# A nanobody against a bacterial phenylacetic acid degradation protein

The surface this nanobody covers is a stretch of β-strands and an adjoining loop, where charged side chains lie among aliphatic and aromatic ones. It belongs to a bacterial phenylacetic acid degradation protein, of which the sequence here may be a single domain. All structures and effects on binding come from calculation rather than experiment.

Target: MGTFKTVEEAAAFFKNDRFATENGVELVELDDEHALTRLVIEPRHRNAIGAVMGGAIFTLADLAISAHGTQLYKPVIGMDNNIHYLSGAKGDVLYAKSRCLKNGRTTIILEAEVTDDTGRLLAVMTGTAFKLKPAD

Starting nanobody: QVQLQESGGGLVQPGGSLRLSCAASGSIVKPDVMGWYRQVPGKERELVATISSAGKPYFADSARGRFTISRGNAKNTVYLQMNNLKPEDTAVYYCWSLLLSRSVSTTWGQGTQVTVSS

Here is the predicted structure of the unmutated complex.
């Protein structure tokens, strides 16, 4: 049984990830099989040449991976994230969808794919969640 | 391959209501997100509302509080209930879907006209 019973419970927990949530990243779905996050693009997400900032894309994917990792084991901490930026965004809404590649004894390896609402694949992130010892 | 069929557009007076429907077909697994965009001639298509496969809605500021979105559980159908319509809601409304499987895909409907005029 996963950490959160509903996506609303998870969203309340991750509301305190204020860097993500105050910049418009929202957790939309969460279960043991995936997380889905969404970002509606605003001018503040664009760089000086009008392209969507890599950091915004990173943050969107990172919340998906972090929420999914926490769903599978609590507590966890992010150990690494690696992102490949594949294409620039053409749409105005971005989504990141995660999947678990391996839920191991001490680590969870996850992937998130970032797309826009035109269906364009923008980025792929792999990440490692490290399983922490439960509090006594 | 998902195919989308919209219905429910028409002419309505200010303050009136319309309900748009979108049926998804094509034997594909349910889309991860479905929703509605609208377009006024000469302007860019804009988001109105979305709903995830788990039923979580999102509304653009122009729609929040006046519109609701829902899914039919037995069918891949999405409804947009539009209340207290204003002339600025006049547009072609497009159903949209996004499938985030091994191959990302989007599908757009053909559009249905909504006209709010006295």
């Amino acid at each position: 049984m996963g950490t959160f019973k509903t996506v609303e419970e998870a969203a309340a927990f991750f509301k305190n990830d204020r860097f993500a949530t105050e910049n418009g990243v929202e957790l939309v779905e969460l279960d043991d099989e995936h997380a889905l996050t969404r970002l509606v693009i605003e001018p503040r997400h664009r760089n000086a040449i009008g392209a969507v900032m890599g950091g915004a894309i990173f943050t969107l994917a990172d919340l998906a991976i972090s929420a999914h990792g926490t769903q599978l084991y609590k507590p966890v901490i992010g150990m690494d994230n690696n992102i490949h930026y594949l294409s620039g965004a053409k749409g105005d809404v971005l989504y990141a969808k995660s999947r678990c590649l391996k839920n191991g004894r001490t680590t969870i390896i996850l992937e998130a794919e970032v797309t826009d609402d035109t269906g364009r694949l923008l980025a792929v992130m792999t990440g490692t969640a490290f399983k922490l010892k439960p509090a006594d | 391959q998902v195919q989308l069929q919209e219905s429910g557009g028409g002419l309505v007076q200010p303050g009136g209501s319309l309900r748009l429907s979108c049926a998804a077909s094509g034997s594909i697994v349910k889309p991860d997100v479905m929703g509605w965009y609208r377009q006024v001639p000469g302007k860019e298509r804009e988001l109105v509302a979305t709903i995830s496969s788990a039923g979580k809605p999102y509304f653009a500021d122009s729609a929040r509080g006046r519109f609701t979105i829902s899914r039919g559980n037995a069918k891949n159908t999405v409804y947009l209930q539009m209340n207290n319509l204003k002339p600025e809601d006049t547009a072609v409304y497009y159903c949209w879907s996004l499938l985030l499987s091994r191959s990302v895909s989007t599908t757009w409907g053909q559009g249905t006209q909504v006209t709010v005029s006295s």

Numbering runs sequentially along each chain and follows no antibody scheme. At the outset, the binder's CDR1 meets target Y95 and K97, while CDR2 gathers around E29 and reaches R38 and V40. CDR3 extends from Y95 to the loop carrying D117 and T118. Each step mutates the best design so far, called the reference, and is compared with it.

## S52->N

S52->N, in CDR2, is predicted to diminish binding sharply. The binder's serine packs against target E29 and hydrogen-bonds to it, whereas the asparagine variant has no reliable docked structure. Asparagine can also donate hydrogen bonds, but its longer side chain may not fit where the hydroxyl sits. S52 stays.

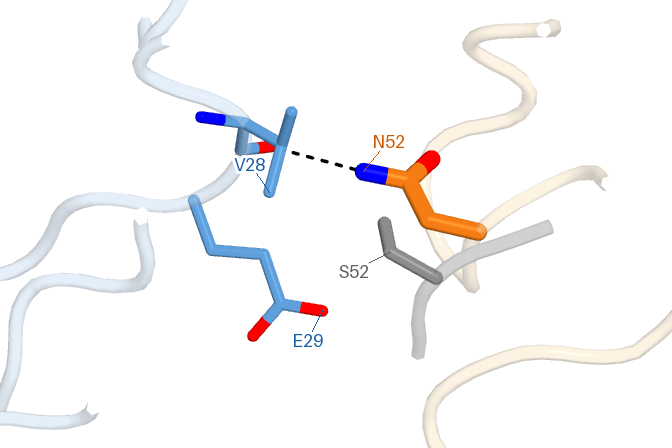
S52->N near target V28 and E29, with the old side chain in gray, the new one in orange and target residues in blue. Throughout, dashed lines are the polar contacts of just the one model drawn; the text goes by what most predictions agree on, which may be fewer bonds.

## V33->H

With V33->H in CDR1, computed binding goes down steeply. Valine rests against target Y95, and with histidine the complex cannot be modelled with confidence. A polar ring is plausibly a poor substitute for a compact hydrocarbon here. The reference is unchanged.

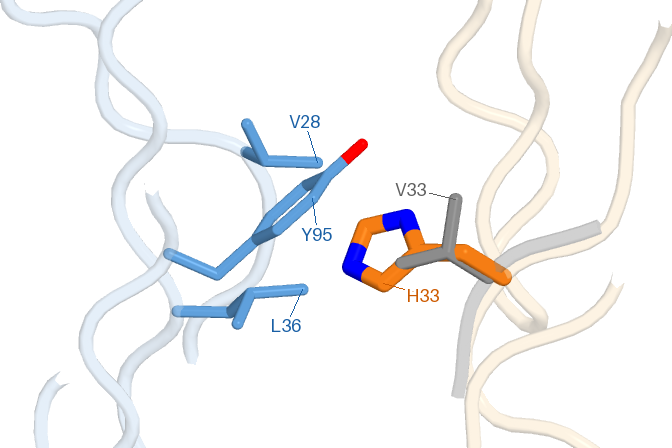
V33->H laid onto the earlier design's pose, beside target V28, L36 and Y95.

## V33->I

V33->I is predicted to boost binding. Isoleucine keeps the packing on target Y95, and binder D32 no longer lies close to the like-charged target E29. The extra carbon probably fills the site better while preserving valine's branched, nonpolar character. This variant becomes the reference.

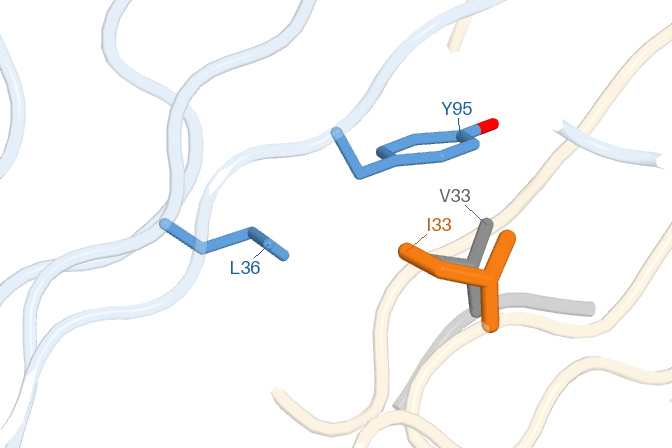
V33->I with target L36 and Y95.

## A54->G

The modelled interface improves with A54->G in CDR2. Glycine gives up alanine's packing on target E29 but retains the backbone hydrogen bond to it. Elsewhere, binder I33 gains contact with target L36, and binder K56 loses a salt bridge to target E26. Removing the methyl may let the loop settle more comfortably. G54 is carried forward.

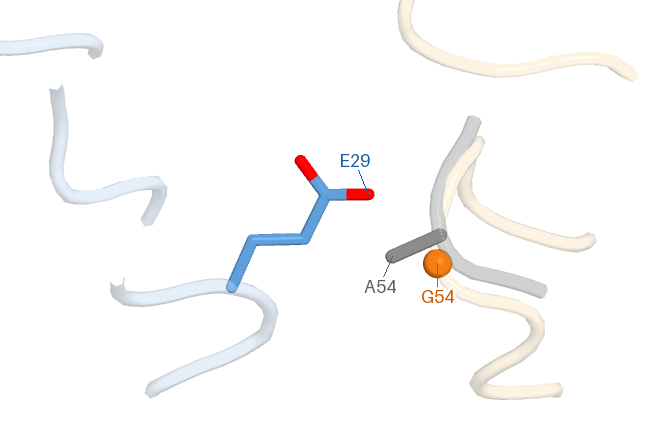
A54->G next to target E29.

## T106->Q

The CDR3 variant T106->Q is expected to be a much weaker binder. Glutamine packs on target T118, as threonine does, and even adds a hydrogen bond to its backbone. However, binder I33 loses target L36, and binder W96 loses its packing on target Y95. The longer side chain may shift the nanobody, buying one polar contact at the expense of hydrophobic ones. Threonine is retained.

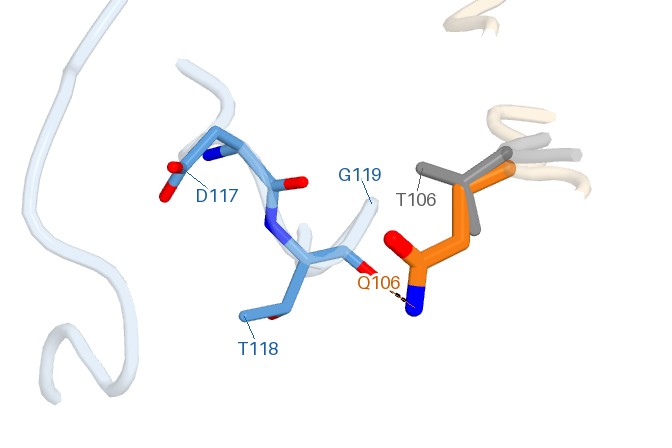
T106->Q beside target D117, T118 and G119.

## L100->P

Computed binding drops far below the reference with L100->P in CDR3. Leucine lies against target K97 and T115, while the proline variant finds no dependable placement. Proline has less reach, constrains the backbone and lacks an amide hydrogen, any of which could disturb this loop. The mutation is dropped.

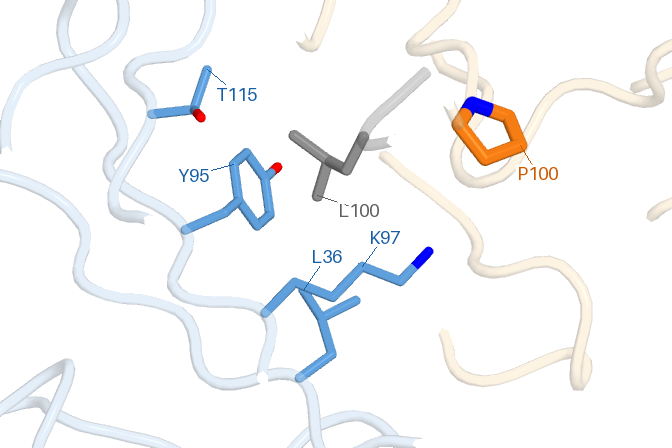
L100->P superimposed on the earlier design's pose, with target L36, Y95, K97 and T115.

## K56->F

K56->F, in CDR2, makes the modelled interface deteriorate markedly. Both residues pack on target V28, but only lysine hydrogen-bonds to the backbone of target L27. Losing that bond probably contributes, and a rigid ring may also fit poorly where a flexible chain lay. K56 remains.

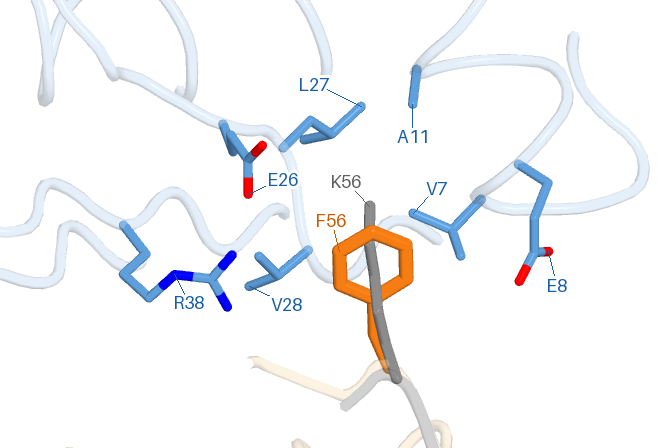
K56->F among target V7, E8, A11, E26, L27, V28 and R38.

## Y58->N

A large loss of binding is predicted for Y58->N, also in CDR2. Tyrosine spans target R38 and V40, but asparagine reaches only R38, and binder W96 again loses its packing on target Y95. The broad ring seems to steady the interface beyond its own contacts. The reference keeps Y58.

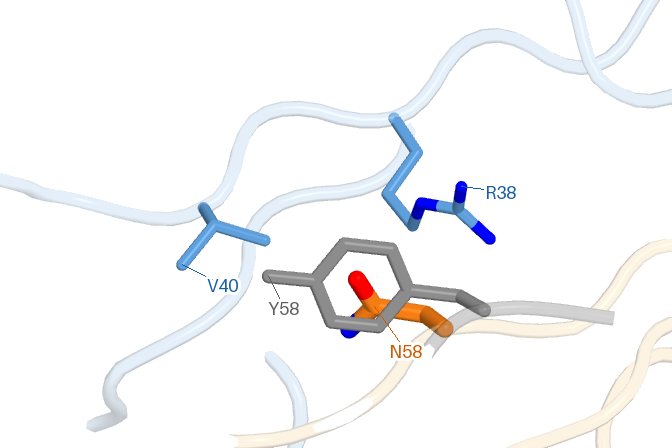
Y58->N against target R38 and V40.

## I33->T

I33->T sends computed binding down substantially. Isoleucine packs on target L36 and Y95, whereas threonine merely grazes these and E29. The binder also loses the D32 salt bridge to target K97 and the S52 contacts with E29, and D32 again approaches that glutamate. New packing of binder Y37 on target D117 and a restored K56 salt bridge to E26 do not compensate. Threonine is about the size of valine, so its polarity is the likely fault. I33 stays.

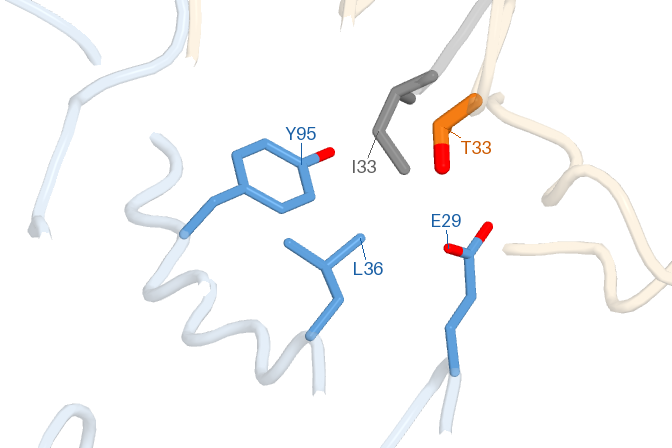
I33->T with target E29, L36 and Y95.

## T106->A

T106->A is expected to give a stronger binder. Alanine packs on target T118 just as threonine does, so the contacts alone do not explain the gain. Together with the glutamine result, it suggests that a small side chain sits best against this target loop. A106 enters the reference.

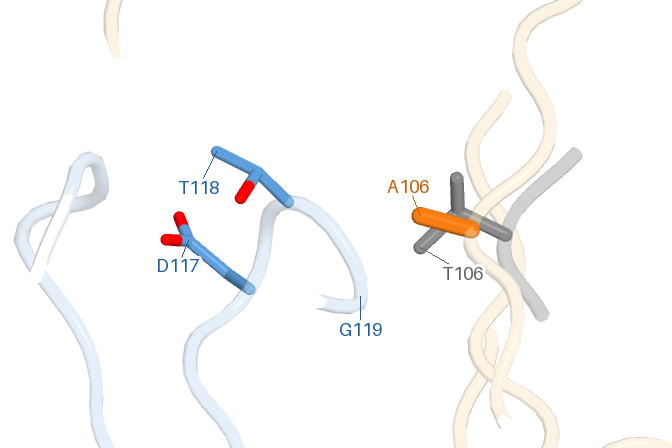
T106->A beside target D117, T118 and G119.

## S53->R + L100->I

Computed binding goes up with S53->R + L100->I. In CDR2, arginine keeps the backbone hydrogen bond to target E29, loses serine's side-chain bond and comes near the like-charged target K97. In CDR3, isoleucine trades leucine's contact with target T115 for one with Y95, still packs on K97 and makes a backbone hydrogen bond to it.

Elsewhere, binder D32 and Y37 gain packing on target K97 and D117 respectively, and binder R102 forms a salt bridge with target E111. This step cannot apportion credit between the mutations, and both are carried forward.

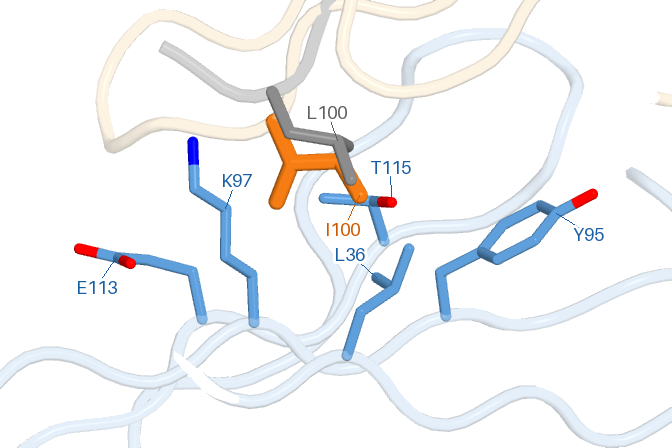
The L100->I mutation with target L36, Y95, K97, E113 and T115.

## I100->N

I100->N is predicted to diminish binding severely. Isoleucine's contacts with target Y95 and K97 give way to a complex too uncertain to interpret. An aromatic ring and the hydrocarbon stem of a lysine presumably make poor partners for a polar amide. I100 is kept.

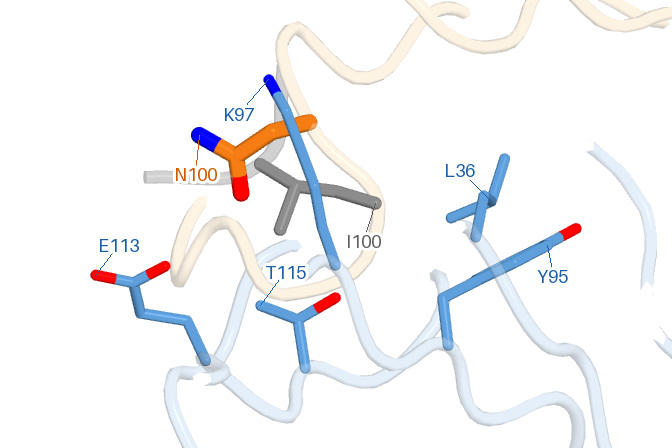
I100->N laid onto the earlier design's pose, among target L36, Y95, K97, E113 and T115.

## K56->I + Y58->D

The modelled interface deteriorates with K56->I + Y58->D. Isoleucine packs on target V7 and V28 but lacks lysine's hydrogen bond to L27. Aspartate forms a salt bridge with target R38, yet gives up V40 and sits near the like-charged E26. Binder Y37 also loses its packing on target D117.

The decline is milder than with either earlier mutation at these positions, perhaps because the new contacts offset part of the loss, but the two effects cannot be separated. Neither mutation is adopted.

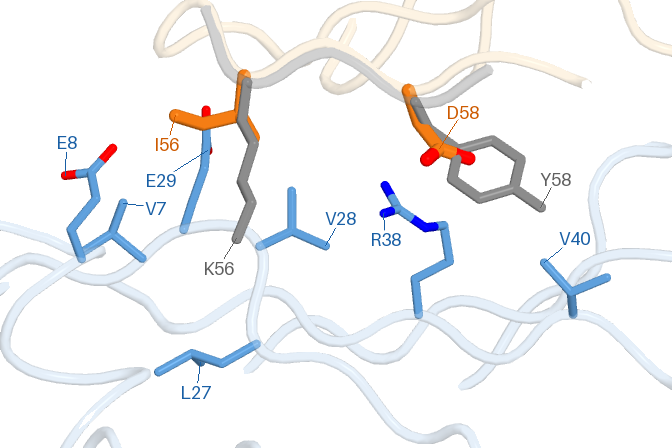
K56->I + Y58->D with target V7, E8, L27, V28, E29, R38 and V40.

## I100->T

The I100->T variant is expected to be a far weaker binder. Where isoleucine packs on target Y95 and K97, threonine yields no trustworthy model of the complex. Both side chains are β-branched, so branching alone appears insufficient without nonpolar bulk. The reference stands.

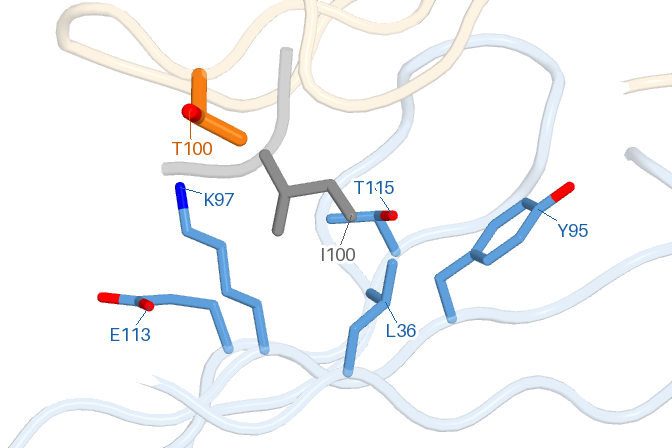
I100->T placed on the earlier design's pose, with target L36, Y95, K97, E113 and T115.

## R53->L

R53->L leaves computed binding essentially level. Leucine preserves the backbone hydrogen bond to target E29 and removes the positive charge near target K97, although binder I100 loses its backbone bond to that lysine. Position 53 seems to act mainly through its backbone, which hints that I100 drove the earlier paired gain, though L100->I is never tested alone. R53 stays.

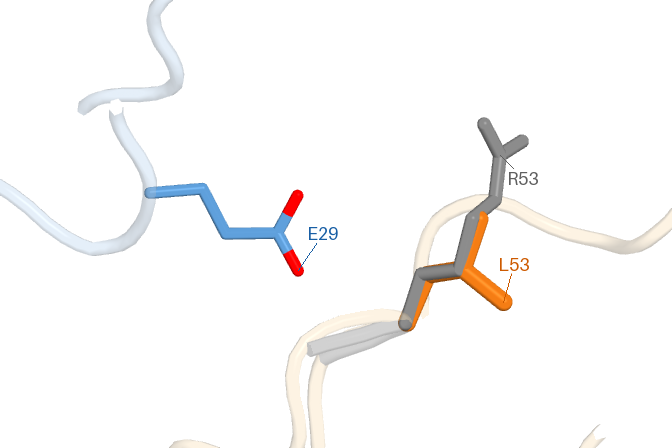
R53->L next to target E29.

## The resulting design

The best design overall carries V33->I + S53->R + A54->G + L100->I + T106->A. It is predicted to bind far better than the starting nanobody, and its interface is modelled with confidence.

Final nanobody: QVQLQESGGGLVQPGGSLRLSCAASGSIVKPDIMGWYRQVPGKERELVATISRGGKPYFADSARGRFTISRGNAKNTVYLQMNNLKPEDTAVYYCWSLLISRSVSATWGQGTQVTVSS

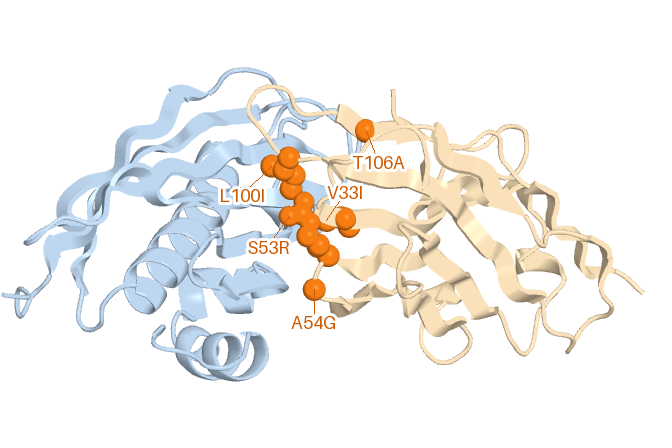
The whole final complex, with the target in pale blue, the binder in pale orange and side chains that differ from the start as orange spheres.

## What this target wants from a binder

The predictions favor sizeable aliphatic side chains around target L36, Y95 and K97. Isoleucine does best of those tried at binder position 33, and isoleucine or leucine serves at 100. Polar residues at either position, and proline at 100, are best avoided.

Near target E29, they favor serine at binder position 52 and glycine at 54, while 53 tolerates quite different side chains. Lysine at 56, bonding to the backbone of target L27, and tyrosine at 58, covering target R38 and V40, outperform the replacements tried. Against target T118, binder position 106 does best with a small alanine.

Binder D32, Y37, W96, L98, R102 and V104 complete the modelled interface with salt bridges, hydrogen bonds and packing, but their preferences are untested. Throughout, the predictions argue against gaining a hydrogen bond or salt bridge at the cost of established packing.